A binder for this site on a helix-turn-helix DNA binding domain protein must cover exposed nonpolar side chains while accommodating the acidic residues beside them, on a surface built from helices and loops. The binder here is a nanobody of 117 residues. All structures and outcomes are computational predictions, and none has been checked by experiment.

Target sequence: MHLPGTPGPTLIDIYSALTLEERDALVPHLIGDTSADWLASILRIHGHDVSATTIRTYRRSLRQEGGSSERAA

Starting nanobody: QWQLVESGGGLVQAGGSLRLSCTASGFTISDYIMGWYRQTAGNEREWVAFITSEGNTRYADSVKGRFTISRDNAKNTVYLQMNSLKPEDTAVYYCAATRRDSLRISWGQGTPVTVSS

Predicted complex (target, then binder):
């Protein structure tokens, strides 16, 4: 698993269902500042139902694991 | 036909700098998330940096503060400025393009970077 941090079950399931190429494409969308609403719609276009709240919760967890105020990147 | 072509890789001593370039032909990068990934022998490919169509950037923790990604839509080119290079940065670096409404990714051929101690 090359998703950073501690992804929840929805994101784990989506990541696991993707091809290696799609996984590589997902990571910049997911850990970046792409709108959570926009990213949920991109994933939905590709058949993966996920809420923007799920994405925002994951991003929040990345900040906390990375030593609070420090930014991922 | 369209493609991504990297340049700028090579051999450099630790502490040195390299600038990678990736020029797209056959399509325009303005609607794409552009990125750099790298792969070492025996490991999965990992993302290094990306820049969205709106210009927002993200970096892997291992390169933050040392690498800078930028894009020049007029030249259809994305760059990776790599400073303070370490032997662990040794890898084949791939330019990648992902359309902002897609999970499909297009790759360049890769450009090898070797950082010697």
């Amino acid at each position: 698993m090359h998703l950073p941090g501690t992804p929840g079950p929805t994101l784990i399931d989506i990541y696991s269902a993707l091809t290696l190429e799609e996984r590589d494409a997902l990571v910049p969308h997911l850990i970046g500042d792409t709108s959570a609403d926009w990213l949920a719609s991109i994933l939905r276009i590709h058949g993966h139902d996920v809420s923007a709240t799920t994405i925002r919760t994951y991003r929040r967890s990345l900040r906390q694991e990375g030593g609070s105020s420090e930014r991922a990147a | 036909q369209w493609q991504l072509v990297e340049s700028g890789g090579g051999l450099v001593q630790a502490g040195g700098s390299l600038r990678l370039s990736c020029t797209a032909s056959g399509f325009t990068i303005s609607d794409y998330i552009m990125g750099w990934y790298r792969q070492t022998a025996g490991n999965e490919r990992e993302w290094v940096a990306f820049i969205t169509s709106e210009g927002n950037t993200r970096y892997a923790d291992s390169v933050k503060g040392r690498f800078t990604i930028s894009r020049d839509n007029a030249k259809n080119t994305v760059y990776l400025q790599m400073n303070s290079l370490k032997p662990e940065d040794t890898a084949v670096y791939y330019c990648a393009a992902t359309r902002r409404d897609s999970l499909r990714i297009s790759w360049g051929q890769g450009t090898p970077v070797t950082v010697s101690s």

Numbering runs sequentially along each chain and follows no antibody scheme. Initially, the nanobody's CDR3 lies against target Glu21, Asp24, Ala25, His29 and Ile42, while CDR1 and CDR2 together cover target Pro28, Ile31 and Asp33. Framework residues gather around target Asp24.

## Mutant T98P/I105E

T98P/I105E underperforms the starting design in silico by a wide margin. In the original CDR3, Thr98 rests on target His29, and Ile105 on target Glu21, Asp24 and Ala25. The mutant cannot be placed reliably. Glutamate may be repelled by the acidic helix, and proline may distort the loop, but their effects cannot be separated.

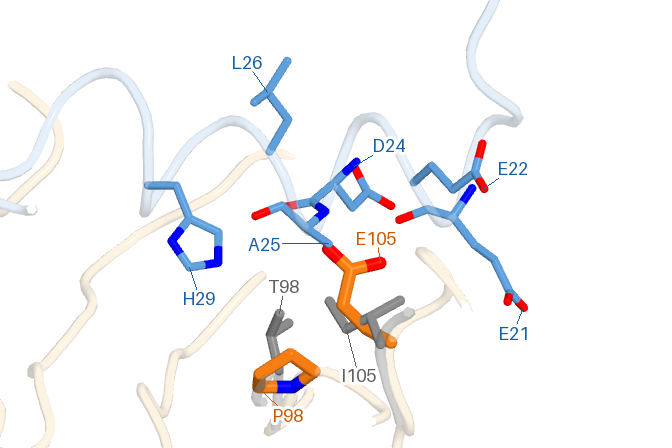
T98P/I105E overlaid on the earlier pose, with old side chains gray, new ones orange and target residues, including Glu21, Asp24 and His29, blue. Here and below, any dashes link polar atoms that lie close in one sampled model; the discussion ignores those that don't recur across predictions.

## Mutant F50V/R104W

F50V/R104W leaves the modelled interaction about unchanged and is not kept. Phe50 in CDR2 covers target Pro28 and Ile31, whereas the smaller valine only grazes Ile31. Trp104 in CDR3 finds no lasting partner. The pose shifts, and new framework contacts with target Met1 may offset those lost with target Asp24 and Val27.

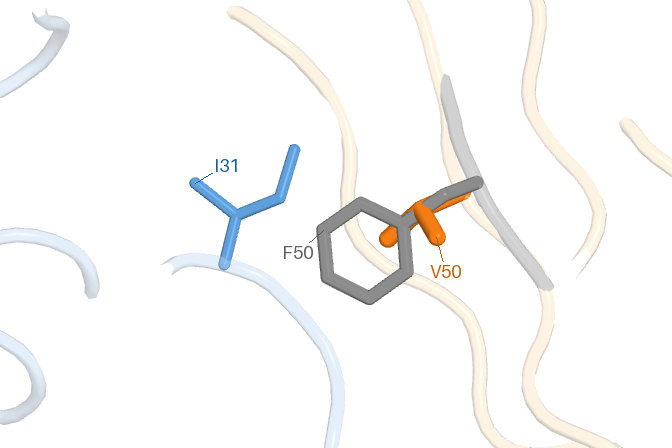
F50V beside target Ile31, with the old binder superposed on the new pose.

## Mutant D101E/I105V

With D101E/I105V, the modelled interaction gets weaker. Both CDR3 mutations are conservative: one lengthens Asp101, which skims target Trp38, and the other shortens Ile105 against target Glu21, Asp24 and Ala25. No dependable pose emerges to explain the loss.

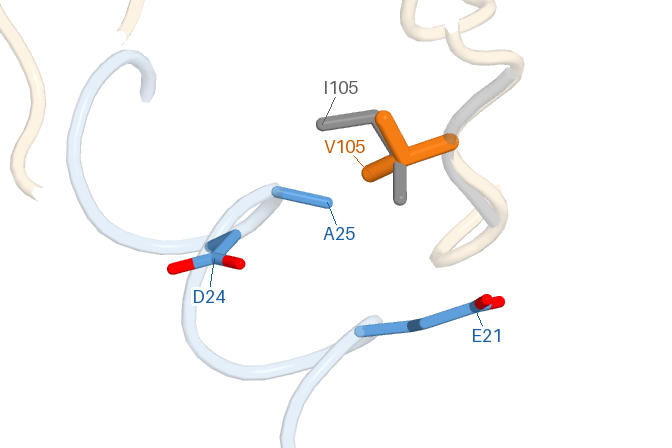
I105V laid onto the earlier pose near target Glu21, Asp24 and Ala25.

## Mutant R58Y

R58Y greatly outperforms the starting design in silico and becomes the best design so far. Arg58 in CDR2 hydrogen-bonds to the backbone of target Ile31. Tyrosine instead lies against target Ile31 and Gly32, and binder Thr52 gains a hydrogen bond to target Asp33. A flat ring probably suits this spot because glycine leaves the backbone open to close packing.

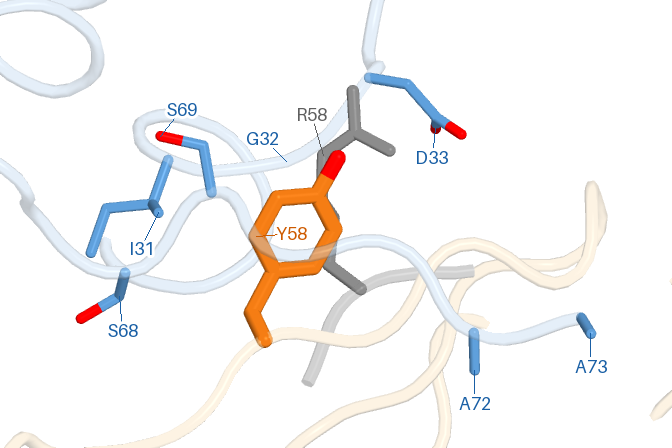
R58Y with target residues including Ile31, Gly32 and Asp33.

## Mutant I33Y/E54G

Adding I33Y/E54G to the R58Y design makes the modelled interaction much weaker. Beforehand, Ile33 in CDR1 sits on target Pro28 and His29, and Glu54 in CDR2 lightly touches target Asp33. The mutant adds bulk to one loop and flexibility to the other, but its placement is too uncertain to implicate either.

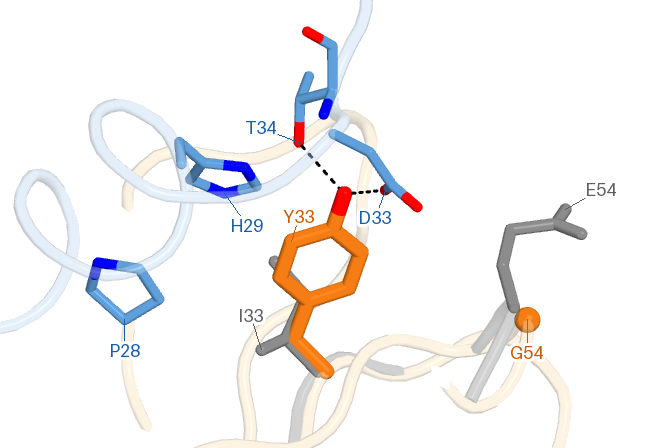
I33Y/E54G near target Pro28, His29, Asp33 and Thr34.

## Mutant I33Y/R100L

I33Y/R100L severely underperforms the R58Y design in silico. Binder Tyr33 retains the packing on target Pro28 and His29 and adds hydrogen bonds to target Asp33 and Thr34. In CDR3, Leu100 replaces a loosely engaged arginine and meets target His29, Thr34, Trp38, Leu39 and Ile42. Binder Trp47 loses target His2 and Pro4, and binder Phe50 loses target Val27, yet the contacts do not readily explain so large a decline.

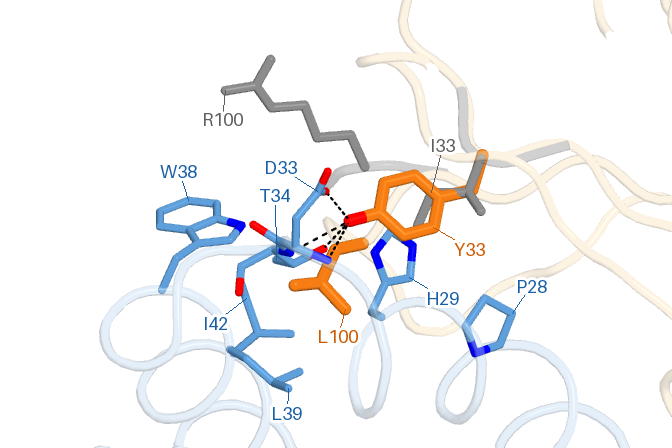
I33Y/R100L among target His29, Asp33, Thr34, Trp38, Leu39 and Ile42.

## Mutant I33Y/I105V

The modelled interaction gets far weaker with I33Y/I105V. The two binder isoleucines cover neighbouring stretches of the target, Pro28 and His29 for Ile33, and Glu21, Asp24 and Ala25 for Ile105. Replacing both leaves no trustworthy pose, so the cause is unresolved.

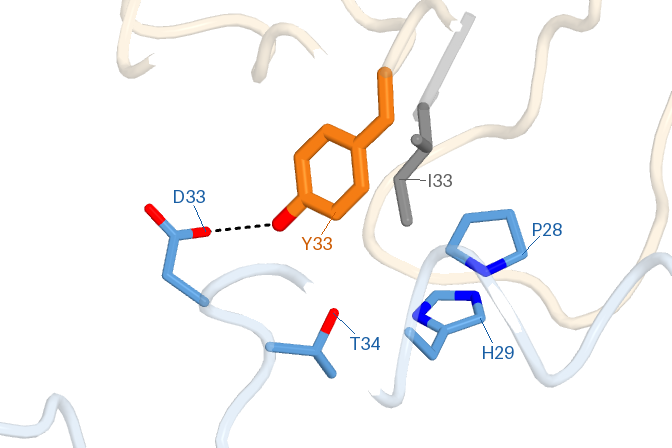
I33Y alongside target Pro28, His29, Asp33 and Thr34.

## Mutant T98L/D101E

T98L/D101E outperforms the R58Y design in silico, and both mutations are carried forward. Binder Leu98 keeps threonine's contacts with target Ala25 and His29 and also reaches Pro28, while Glu101, like the aspartate, only brushes target Trp38 and Ile42. The backbone of binder Ile105 gains a hydrogen bond to target Glu21. Fuller nonpolar packing by leucine is a plausible contributor, though it is not isolated. Binder Trp47 and Phe50 shed the same contacts as in I33Y/R100L, suggesting that these are dispensable.

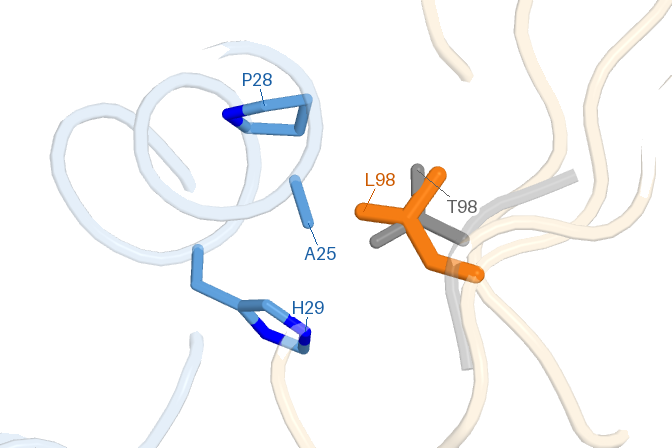
T98L with target Ala25, Pro28 and His29.

## Mutant F50Y/E101F/R104F

In silico, F50Y/E101F/R104F heavily underperforms the best design so far. Binder Phe50 lies on target Pro28, Ile31 and Gly32, where an added hydroxyl might be hard to accommodate. The other mutations put aromatic rings in place of charges at the margin of the CDR3 interface. Without a credible pose, none can be singled out.

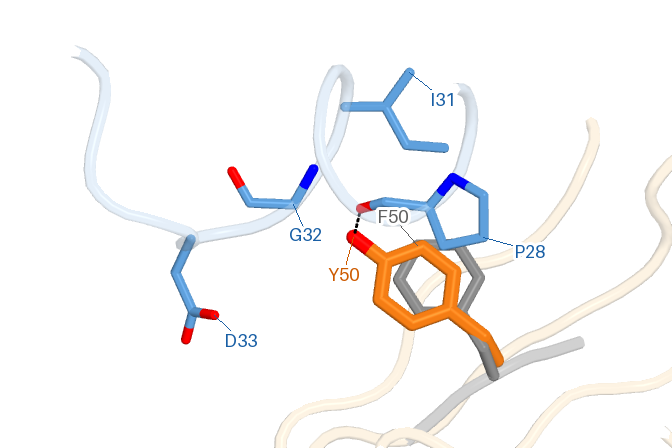
F50Y near target Pro28, Ile31, Gly32 and Asp33.

## Mutant I29V/I33Y/R100L

With I29V/I33Y/R100L, the modelled interaction gets stronger, and all three mutations are kept. Binder Tyr33 extends isoleucine's packing to target Gly32 and hydrogen-bonds to the backbones and side chains of target Asp33 and Thr34. Where binder Arg100 only grazed target Trp38, leucine settles against His29, Leu39 and Ile42, a largely nonpolar patch. Binder Glu101 also closes onto target Trp38 and Ile42.

I33Y/R100L fared poorly earlier with similar contacts, so context appears to matter. The difference could lie in the inherited T98L/D101E or in I29V, although binder position 29, in CDR1, makes no persistent target contact before or after.

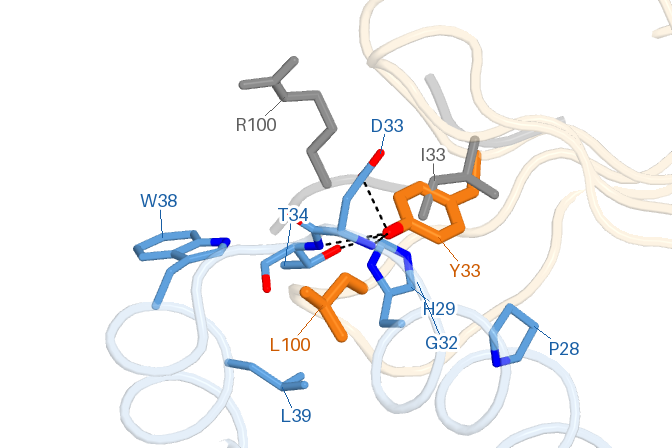
I33Y/R100L with target residues including His29, Gly32, Asp33, Thr34 and Leu39.

## Mutant Y33L/E101Q/R104K

Y33L/E101Q/R104K markedly underperforms the best design so far in silico. Binder Leu33 still covers target Pro28 and His29 but has no hydroxyl for bonding to target Asp33 and Thr34. In CDR3, Gln101 loses the packing on target Trp38, and Lys104 does not preserve arginine's salt bridge to target Glu21. These losses probably contribute together.

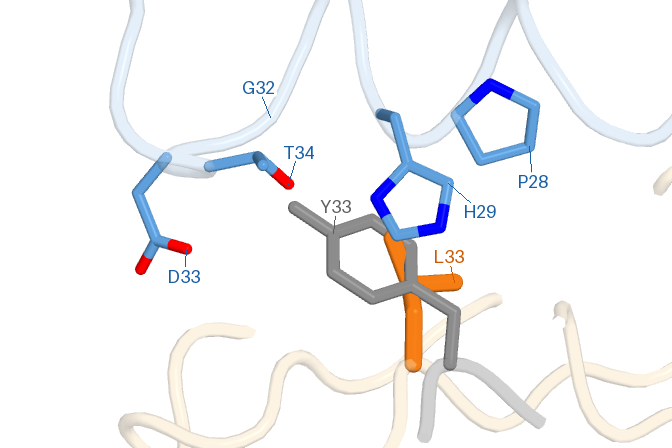
Y33L beside target Pro28, His29, Gly32, Asp33 and Thr34.

## Mutant Y33H/L98F/L100Q

Y33H/L98F/L100Q makes the modelled interaction much weaker, and no reliable pose is found. Histidine may fall short of target Asp33 and Thr34, phenylalanine may crowd target Ala25 and Pro28, and glutamine brings a polar amide to a position that faced target Leu39 and Ile42. Any of these could matter.

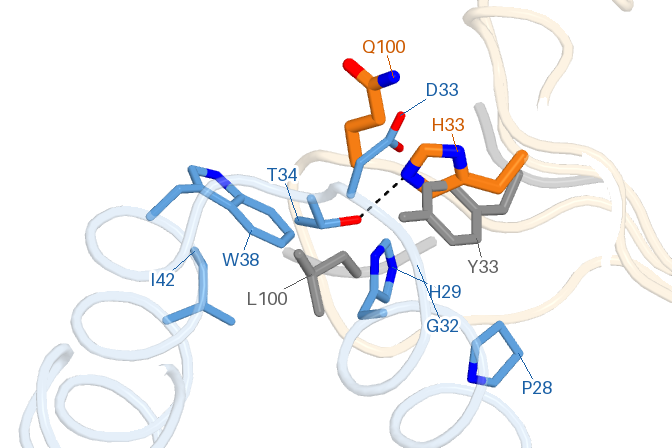
Y33H/L100Q near target His29, Asp33, Thr34, Trp38 and Ile42.

## Mutant L100M/I105V

L100M/I105V outperforms the best design so far in silico and replaces it. Binder Met100 keeps target His29 and Leu39, gives up Ile42, and adds Leu26, Trp38 and Leu43. Its flexible, unbranched chain may fit better between these helices. Binder Val105 preserves isoleucine's contacts, including the backbone hydrogen bond to target Glu21, and binder Trp47 and Tyr58 regain target Ile31. The contacts point toward methionine, but neither mutation is tested alone.

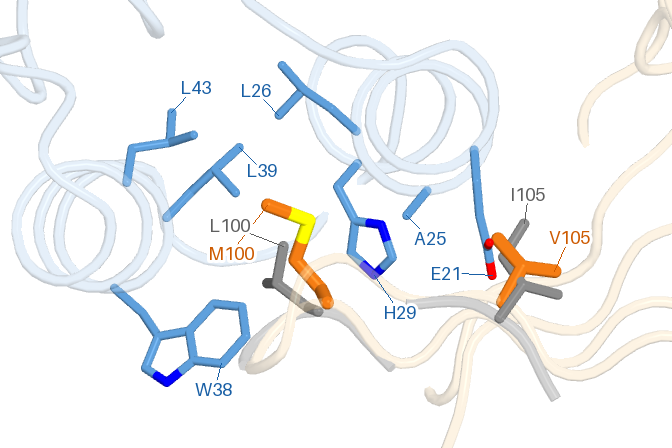
L100M/I105V with target Glu21, Ala25, Leu26, His29, Trp38, Leu39 and Leu43.

## Mutant R104H

R104H performs about level with the best design so far in silico and is not adopted. In this design, arginine and histidine alike only skim target Glu21 and Ala25, so this CDR3 side chain appears to contribute little.

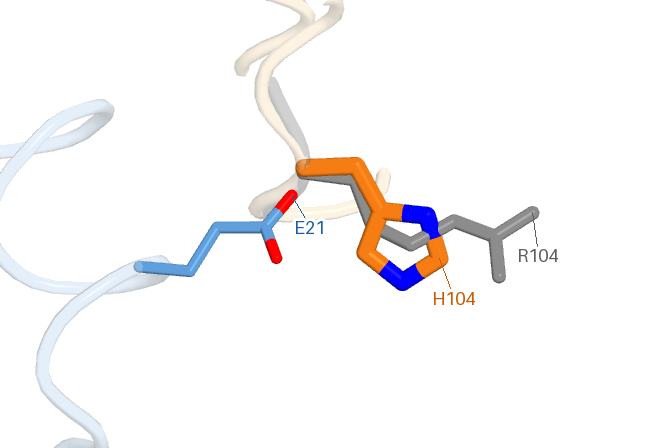
R104H next to target Glu21.

## Mutant Y33N/L103N

The modelled interaction gets much weaker with Y33N/L103N. Binder Tyr33 spans from target Pro28 to Thr34, and Leu103 in CDR3 leans on target Glu22 and His46. Small, polar asparagine probably cannot supply the same packing, though the mutant yields no convincing pose to confirm this.

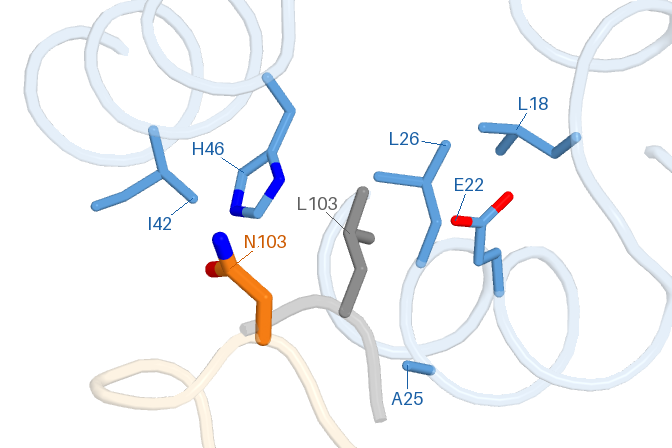
L103N overlaid on the earlier pose, near target Glu22, Leu26, Ile42 and His46.

## Mutant F50E/N56D

F50E/N56D strongly underperforms in silico and cannot be positioned with confidence. In CDR2, Phe50 covers target Pro28, Ile31 and Gly32, and Asn56 hydrogen-bonds to target Asp33. In that arrangement, one new carboxylate would face a nonpolar surface and the other a like charge, both probably unfavorable.

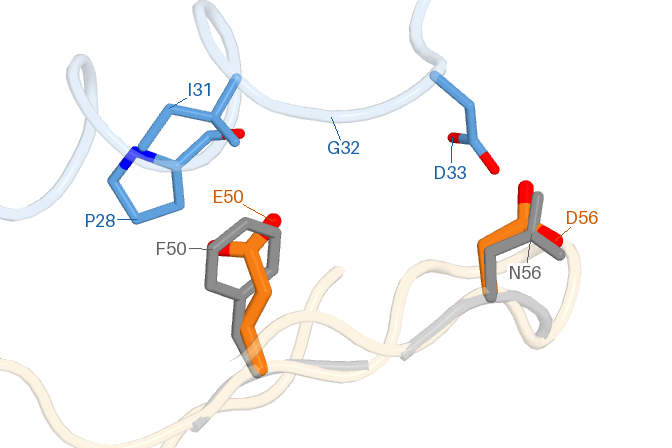
F50E/N56D laid onto the earlier pose beside target Pro28, Ile31, Gly32 and Asp33.

## The final design and what the target favors

The best design overall carries I29V/I33Y/R58Y/T98L/R100M/D101E/I105V. It far outperforms the starting nanobody in silico, and its interface is predicted with confidence.

Final sequence: QWQLVESGGGLVQAGGSLRLSCTASGFTVSDYYMGWYRQTAGNEREWVAFITSEGNTYYADSVKGRFTISRDNAKNTVYLQMNSLKPEDTAVYYCAALRMESLRVSWGQGTPVTVSS

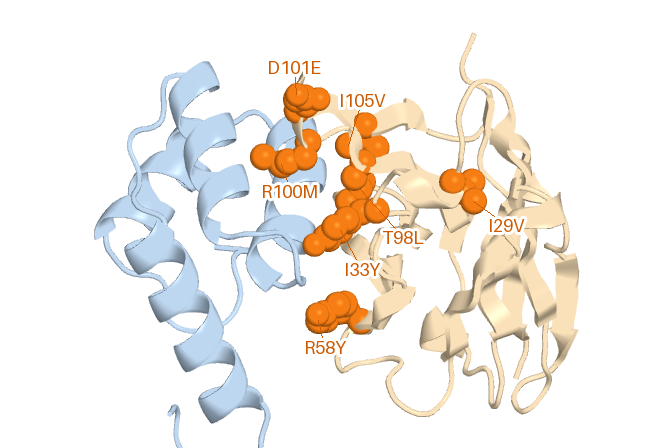
The final complex, with the target pale blue, the binder pale orange and side chains that differ from the start as orange spheres.

The predictions favor aromatic side chains over the target stretch from Pro28 to Thr34. Binder Tyr58, the only gain traced to a single mutation, lies on target Ile31 and Gly32 along with binder Phe50. Binder Tyr33 combines packing with hydrogen bonds, although it is favored only in some combinations, and binder Thr52 and Asn56 offer neutral polar partners to target Asp33.

In CDR3, the predictions favor aliphatic side chains: Leu98 over target Pro28 and His29, Met100 among target Leu26, Trp38, Leu39 and Leu43, Leu103 against target Glu22 and His46, and valine or isoleucine at 105 along the acidic helix. Framework Tyr37 and Trp107 hold target Asp24.

The predictions argue against acids at binder positions 50, 56 and 105, polar replacements at 100 and 103, and smaller residues in place of an established Tyr33. Each of these cautions rests on mutants with several changes.